# Reading a minibinder interface, edit by edit

The target is glutathione gamma-glutamylcysteinyltransferase, or possibly one domain of it. Its binding site is a largely nonpolar stretch of strands and loops, bordered by helices and charged side chains. The binder is an 81-residue miniprotein.

Target sequence: MTADDVKKGGMTLAQLSALLSSHNNVSAQATHASDLPLDAFRKLLRTNVASPSDRLLVNYNRPEVGQQGGGHISPVAAYSQLTDRALVMDVARYRYPASWVAVPDLWRAALAVDSASGLSRGVVVVRAAGGGGVVAQAPVHAVVGRR

Starting binder: MTLAEAVRAAAEEALIILRLLDDPLFGHAEVVEVREVEDDGRPVILFGIEYEEDGEPRVGWFTIENADEVREVIAEIARRR

Structure prediction before any mutation:
């Protein structure tokens, strides 16, 4: 078994939340899209992507946003109230560029049932815990950077 | 805040998450450049991510289409402050 074999499997919303919460300085709160009406999803995007201390991840089914493949996880970097679109930063698998996605379409993609769990996909709000946002923002870049 | 600064910040936020997930390619990556270019008369933002694959440094170039919508978001954030 190689490292690549371990990475081929998808990650359920619960697994994503557990992985993030395993970090001492990180608080992760998952919400299944089946529990999150469209208006509440929109409000979550609006409030969390504007916050300097919160990060929002969406777990969604790629076909519902016009992409090939299956389930995926991407950070949401911005919300445009004028157009009701979210900027989905899909840098992890670079098959698709970062793109603006209509919020109802993203929500519908997050409603897709994940066969691995039998539950809908959803969102994870990621916050700094105990140490504040500074650890999540500055020290990681300073330590990890290749120069 | 300039457009390039806003996009760089967004890309860096995404990389923070990937580090937390211990992503095998982008868990140790950096944003190396952000620039606005014109593609067929339309503004597009390019950003470069330097990462390591199989011990080799690589740069992946990513695009954000519709640079005007990013400007609208920046303006909205400025109005909230």
């Amino acid at each position: 078994m190689t490292a690549d074999d371990v990475k081929k499997g998808g990650m359920t919303l619960a697994q994503l939340s557990a992985l993030l919460s395993s970090h001492n300085n990180v608080s992760a709160q998952a919400t299944h899209a089946s529990d999150l009406p469209l208006d509440a999803f929109r409000k979550l995007l609006r409030t969390n992507v504007a916050s300097p201390s919160d990060r929002l991840l969406v777990n969604y089914n790629r076909p519902e946003v016009g992409q090939q493949g299956g389930g995926h996880i991407s950070p949401v970097a911005a919300y445009s109230q004028l157009t009701d679109r979210a900027l989905v930063m899909d840098v992890a698998r670079y098959r698709y560029p970062a793109s603006w996605v209509a919020v109802p379409d993203l929500w519908r993609a997050a409603l897709a049932v994940d066969s691995a769990s039998g539950l809908s996909r959803g969102v994870v709000v990621v916050r700094a815990a105990g140490g504040g946002g500074v650890v999540a923002q500055a020290p990681v870049h300073a330590v990890v950077g290749r120069r | 805040m300039t457009l390039a600064e806003a996009v760089r910040a967004a890309a860096e936020e995404a990389l923070i998450i990937l580090r937390l997930l211990d992503d095998p390619l982008f868990g140790h990556a950096e944003v190396v450049e952000v620039r606005e270019v014109e593609d067929d008369g339309r503004p597009v933002i390019l950003f470069g991510i330097e990462y390591e694959e199989d011990g080799e440094p690589r740069v992946g170039w990513f695009t954000i289409e519709n640079a005007d919508e990013v400007r609208e978001v920046i303006a909205e954030i400025a109005r909230r402050r």

At the outset, the binder's first helix lies against target L20, L57, P75 and V91, its third strand meets target L87, M89 and A98, and its second helix reaches target S80 and W100.

All structures and outcomes here are computer predictions, not measurements. Each step edits the parent, meaning the best design so far, and edited positions always belong to the binder.

## 1. Positions 19, 58 and 72

What follows from R to F at position 19, R to W at position 58 and E to L at position 72, when none has a steady target contact?

The variant is expected to be a weaker binder, so the parent stays. No reliable pose emerges. Replacing three charges with greasy groups may disturb the binder's surface, but no edit can be blamed alone.

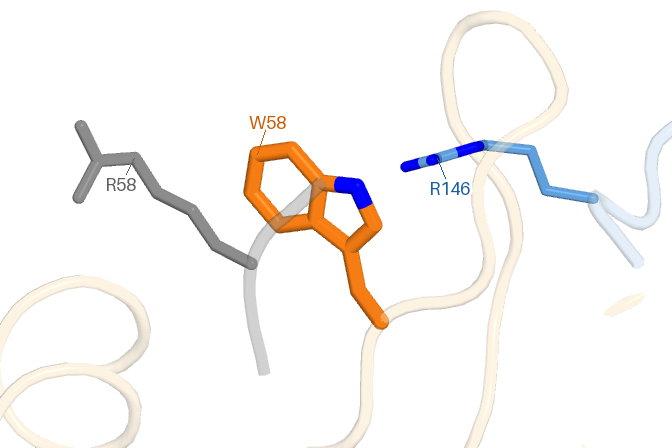
R to W at position 58 near target R146, laid onto the parent's pose, with the old side chain gray, the new one orange and target residues blue. Each close-up shows one of several predicted models, with close polar atoms joined by dashes; the text counts only contacts that most of the models share.

## 2. Position 73

Binder V73, in the second helix, rests on target S80 and W100. What does V to I at position 73 do?

A weaker binder is expected, and the edit is dropped. The model cannot place this variant confidently. Perhaps isoleucine, branched close to the backbone, cannot turn its extra carbon to fit.

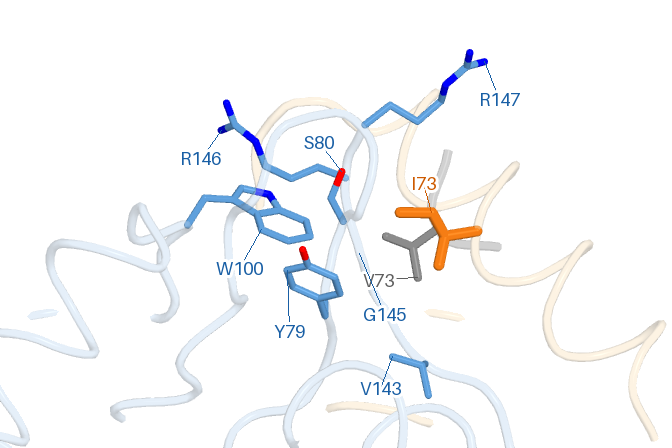
V to I at position 73, with target Y79, S80 and W100 among the residues shown.

## 3. Position 11

Binder A11, in the first helix, grazes target M89. How does A to I at position 11 fare?

Predicted binding is about the same, and the parent stands. Isoleucine packs against M89, but the pose moves: binder F47 and I64 lose M89, and binder F62 loses target V91. The gain and losses plausibly cancel.

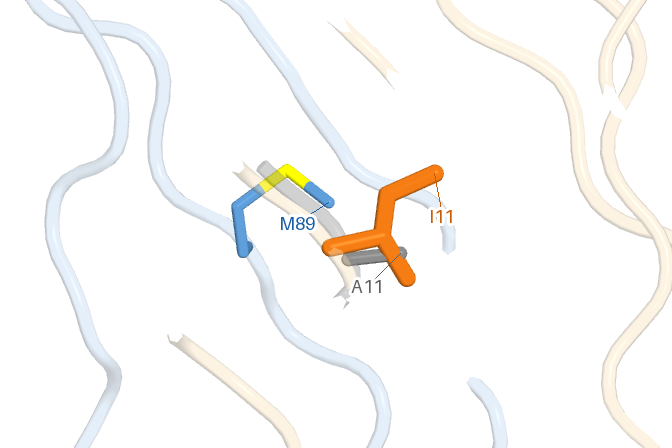
A to I at position 11, beside target M89.

## 4. Position 18

Binder L18, further along that helix, sits against target V91. What about L to M at position 18?

This is expected to be a stronger binder and becomes the parent. The pose shifts, and methionine only brushes target V91 and A92. These contacts do not explain the gain, though a flexible, unbranched chain may let the helix settle.

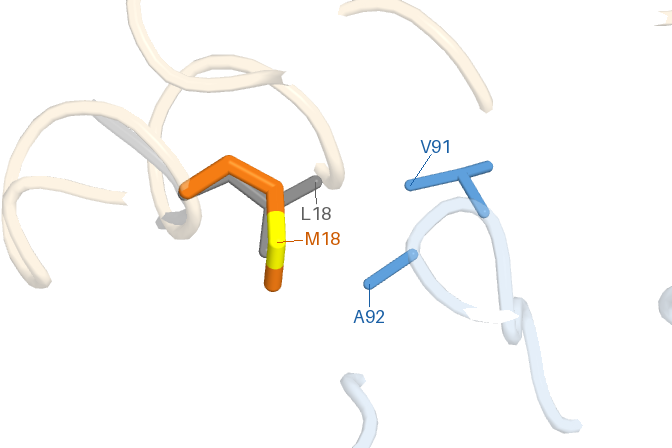
L to M at position 18, near target V91 and A92.

## 5. Position 64

Binder I64, on the third strand, nestles among target L87, M89 and A98. What comes of I to E at position 64?

The variant is expected to be a much weaker binder, has no dependable pose and is discarded. A carboxylate among these nonpolar groups would probably give up water without gaining a partner.

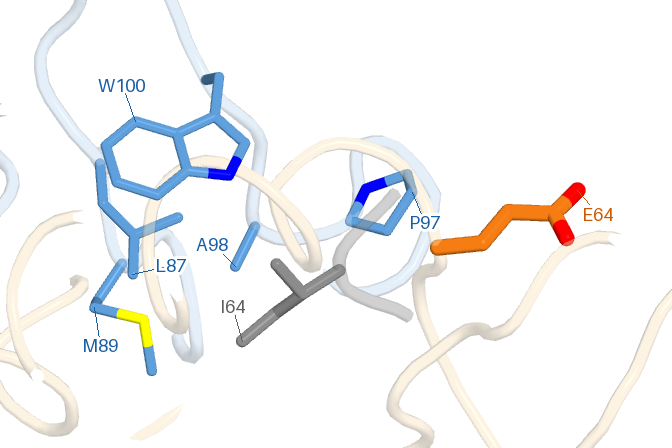
I to E at position 64, laid onto the parent's pose, with target L87, M89, P97, A98 and W100.

## 6. Position 19

Binder R19, in the first helix, lightly touches target Q137. Does R to Q at position 19 matter?

It does: a stronger binder is expected, and the edit is kept. Glutamine makes no lasting target contact, so the cause is unclear. Shedding a positive charge near the target's arginine-rich tail may help.

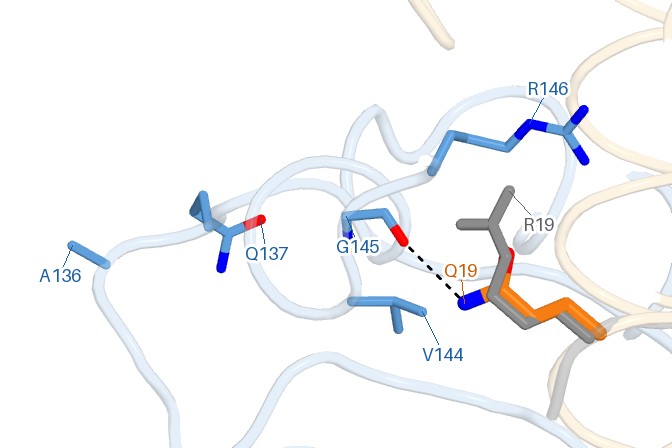
R to Q at position 19, with target A136, Q137, V144, G145 and R146.

## 7. Positions 14, 18 and 65

Binder A14 and M18 now both lean on target V91, while E65, on the third strand, skims target P97 and W100. What happens with A to T at position 14, M to I at position 18 and E to R at position 65?

The result is expected to be a much weaker binder and is set aside. Its placement is uncertain. Crowding at V91 or the charge reversal could be responsible, but their effects cannot be separated.

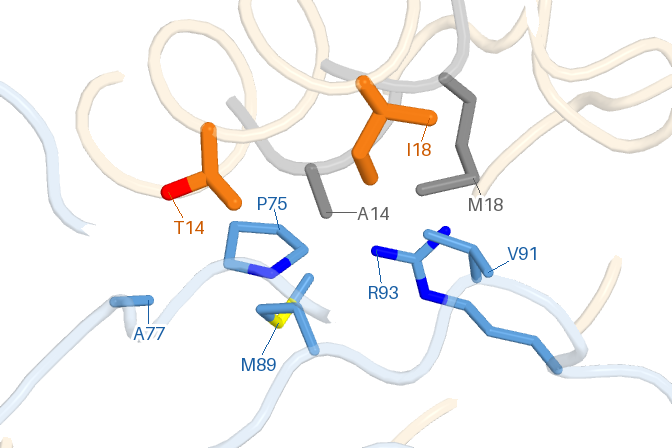
A to T at position 14 and M to I at position 18, with target P75, A77, M89, V91 and R93.

## 8. Positions 20, 30 and 65

Binder L20, in the first helix, contacts target L20 and H23, with a backbone hydrogen bond to H23. Binder E30, on the first strand, grazes target R147, and E65 still skims target P97 and W100. How do L to I at position 20, E to N at position 30 and E to Q at position 65 combine?

They are expected to make a much weaker binder, with no trustworthy pose, so the parent remains. Altered packing or two lost negative charges might each contribute.

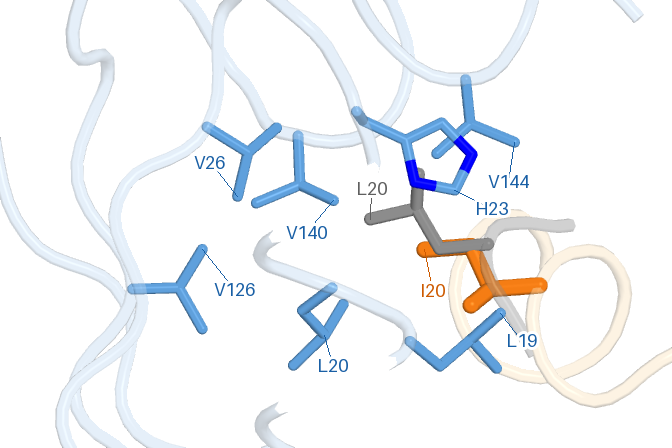
L to I at position 20, with target L19, L20 and H23 among the residues shown.

## 9. Position 77

Binder I77, in the second helix, just reaches target A77 and A78. What does I to Q at position 77 bring?

Expected binding hardly changes, and the edit is not kept. Glutamine packs on target A78 and hydrogen-bonds to the backbone of target Y79. In the shifted pose, binder E13 and I17 gain contacts while M18 loses target V91, apparently an even trade.

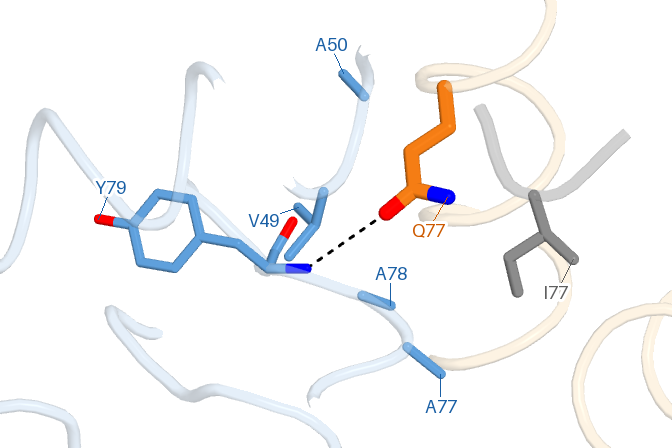
I to Q at position 77, with the parent laid onto the new pose, near target A77, A78 and Y79.

## 10. Position 15

Binder L15, in the first helix, lies against target V91. What is the effect of L to I at position 15?

The variant is expected to be a stronger binder and takes over as parent. Isoleucine makes only slight contact with V91, and binder M18 stops packing there, but binder I49 now does. The benefit may come from rearranging the side chains around V91.

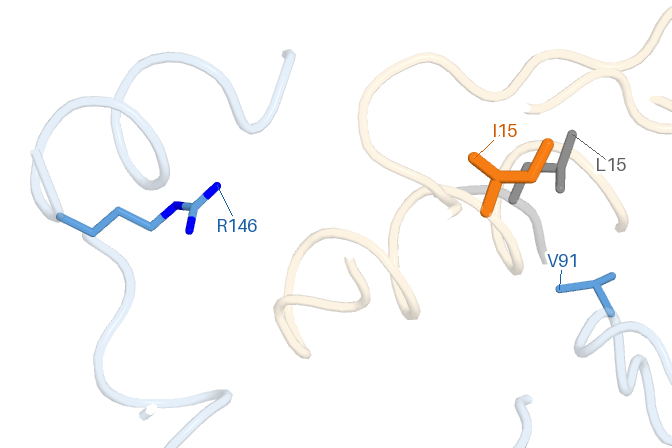
L to I at position 15, with target V91 and R146.

## 11. Position 77

In this parent, binder I77 has no consistent target contact. How does I to Q at position 77 fare here?

Predicted strength is again level, and the parent stays. Glutamine meets target V49 and hydrogen-bonds to the backbone of target A77. Possibly offsetting this, the shifted pose brings binder R81 near the like charge of target R55 and costs contacts with target P97 and T83.

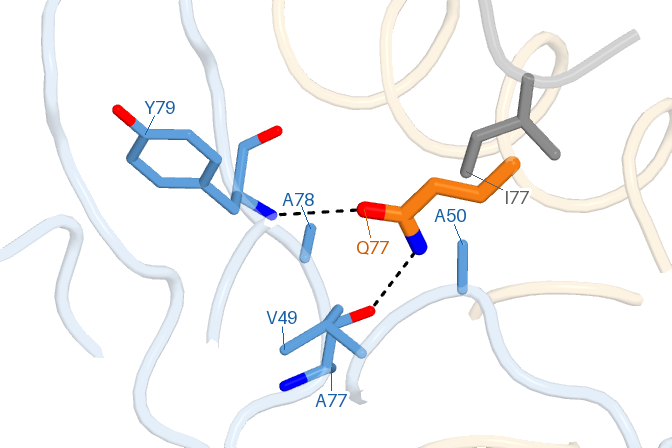
I to Q at position 77, with target V49, A50, A77, A78 and Y79.

## 12. Position 24

Binder P24, in the loop after the first helix, brushes target K8. What follows from P to E at position 24?

A much weaker binder is expected, and proline is retained. Glutamate merely grazes target K7, while the pose shifts and the first helix loses contacts with target M89, V91 and V135. Proline's rigidity may help position that helix.

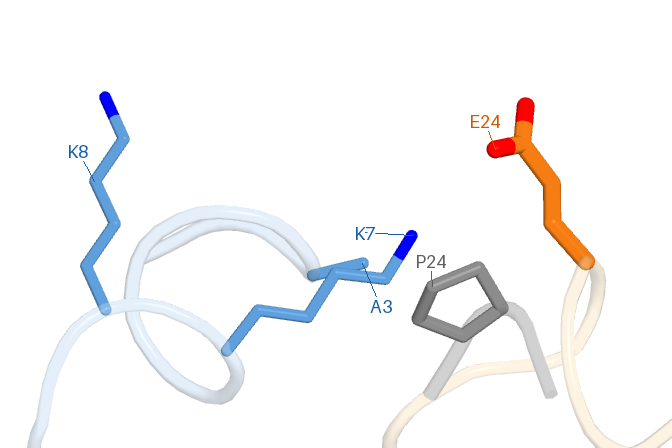
P to E at position 24, near target A3, K7 and K8.

## 13. Position 21

Binder L21, at the end of the first helix, packs against target L19 and L20. What does L to F at position 21 do?

It is expected to give a much weaker binder and is rejected. The ring reaches target L16, L19, L57 and I73, but leaves target L20 as the pose moves. Despite having more neighbors, it is probably too bulky to seat well.

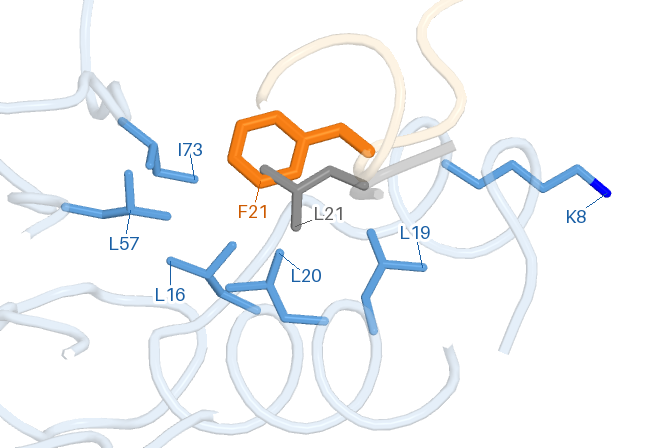
L to F at position 21, with target K8, L16, L19, L20, L57 and I73.

## 14. Position 13

Binder E13, in the first helix, touches target R55 and V135 and forms a salt bridge with R55. What about E to R at position 13?

This variant is expected to be a weaker binder, so glutamate stays. Arginine still lies against R55, likely replacing attraction with repulsion. The shifted binder regains M18's contact with target V91 but loses contacts with target M89, P75 and P97.

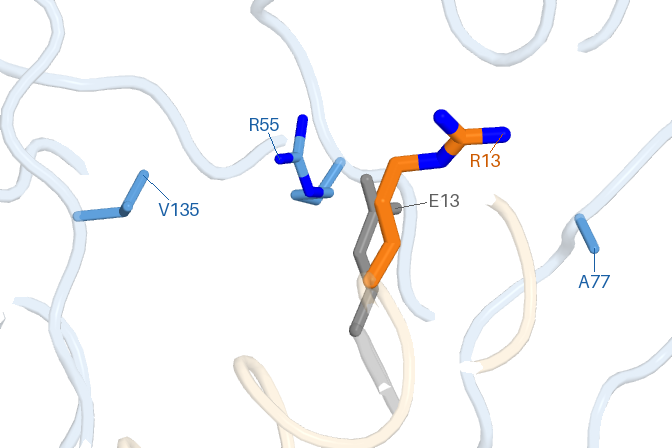
E to R at position 13, with target R55, A77 and V135.

## 15. Positions 18, 25 and 65

Binder M18 grazes target I73 and V91, and loop residue L25 rests on target R93. Binder E65 contacts target A98 and makes a backbone hydrogen bond with target W100. What comes of M to I at position 18, L to R at position 25 and E to T at position 65?

A much weaker binder is expected, no convincing pose appears, and the parent holds. Arginine beside target R93 could be repelled. Isoleucine at 18 and loss of E65 also featured in step 7, but neither is tested alone.

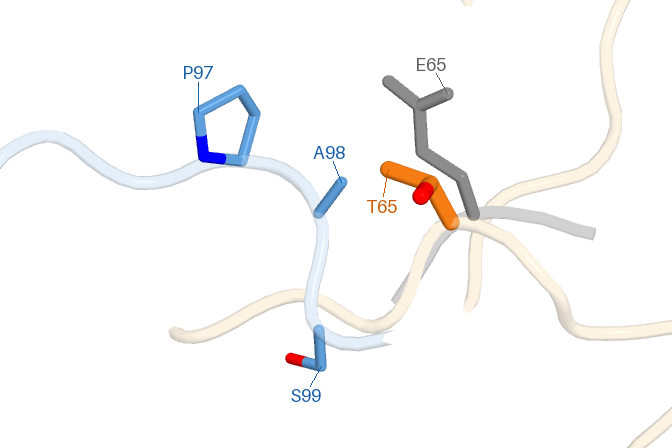
E to T at position 65, laid onto the parent's pose, with target P97, A98 and S99.

## 16. Positions 17, 73 and 76

Binder I17, in the first helix, contacts target L57. In the second helix, V73 contacts target S80 and E76 has no steady partner. How do I to L at position 17, V to L at position 73 and E to A at position 76 fare?

Together they are expected to make a stronger binder, the new parent. The pose shifts: binder L17 spans target R55, L57 and P75, L73 reaches target A77, A78 and L87, and A76 brushes target V49 and A77. Other contacts come and go, with new ones at target I73 and V91. Leucine, branching further out than isoleucine, may suit position 73 better, though no edit earns the credit alone.

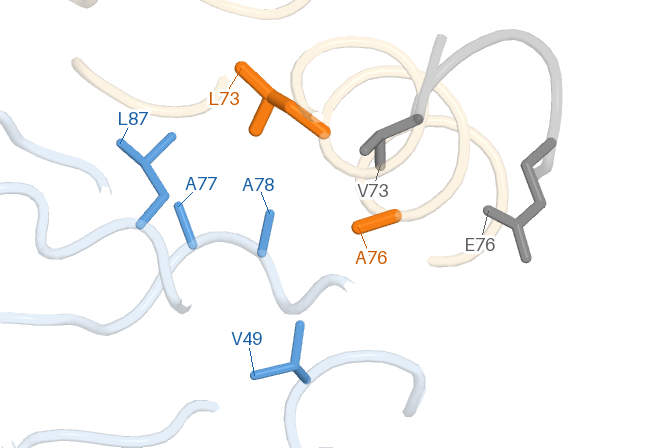
V to L at position 73 and E to A at position 76, with the parent laid onto the new pose, near target V49, A77, A78 and L87.

## 17. Position 20

Binder L20 lies against target H23 and makes a backbone hydrogen bond with it. What happens with L to E at position 20?

The variant is expected to be a much weaker binder and is dropped. Glutamate hydrogen-bonds to H23 and touches target L20, but the shifted pose loses packing on target L19, Y79 and A77. A charge beside that target leucine probably costs more than the bond repays.

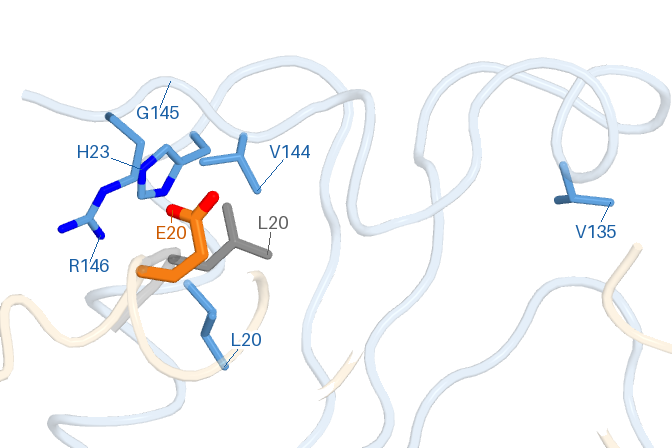
L to E at position 20, with target L20 and H23 among the residues shown.

## What this target wants

The best design comes from step 16 and carries I15, L17, M18, Q19, L73 and A76. It has a confidently modelled interface and is expected to be a much stronger binder than the start.

Final binder: MTLAEAVRAAAEEAIILMQLLDDPLFGHAEVVEVREVEDDGRPVILFGIEYEEDGEPRVGWFTIENADEVRELIAAIARRR

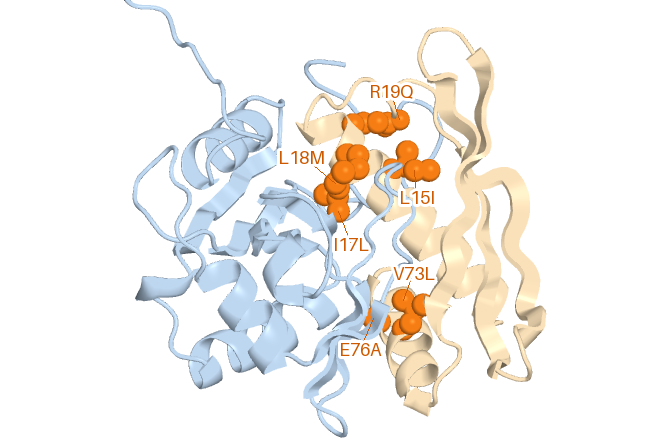
The final complex, with the target pale blue, the binder pale orange and side chains that differ from the start as orange spheres.

The predictions favor medium-sized nonpolar side chains on the binder's first helix: L17 and M18 against target P75, L20 against target H23, and L21 against target L19, L20 and I73. Binder A14, F26, F47, I49 and F62 surround target V91, with isoleucine preferred over leucine at nearby position 15. Binder I64 and L73 cover the nonpolar patch around target L87.

Polar contacts complete the modelled interface. Binder T63 bonds backbone to backbone with target A98, and acidic side chains meet target arginines: E13 with R55, D22 with R146, E53 with R93, and E65 and E69 with R85. Glutamine is favored over arginine at binder position 19.

The predictions argue against glutamate at binder positions 20, 24 and 64, phenylalanine at 21, arginine at 13 and isoleucine at 73. Added contacts at 11 and 77 bring no expected gain, so judge each edit by what happens across the whole interface.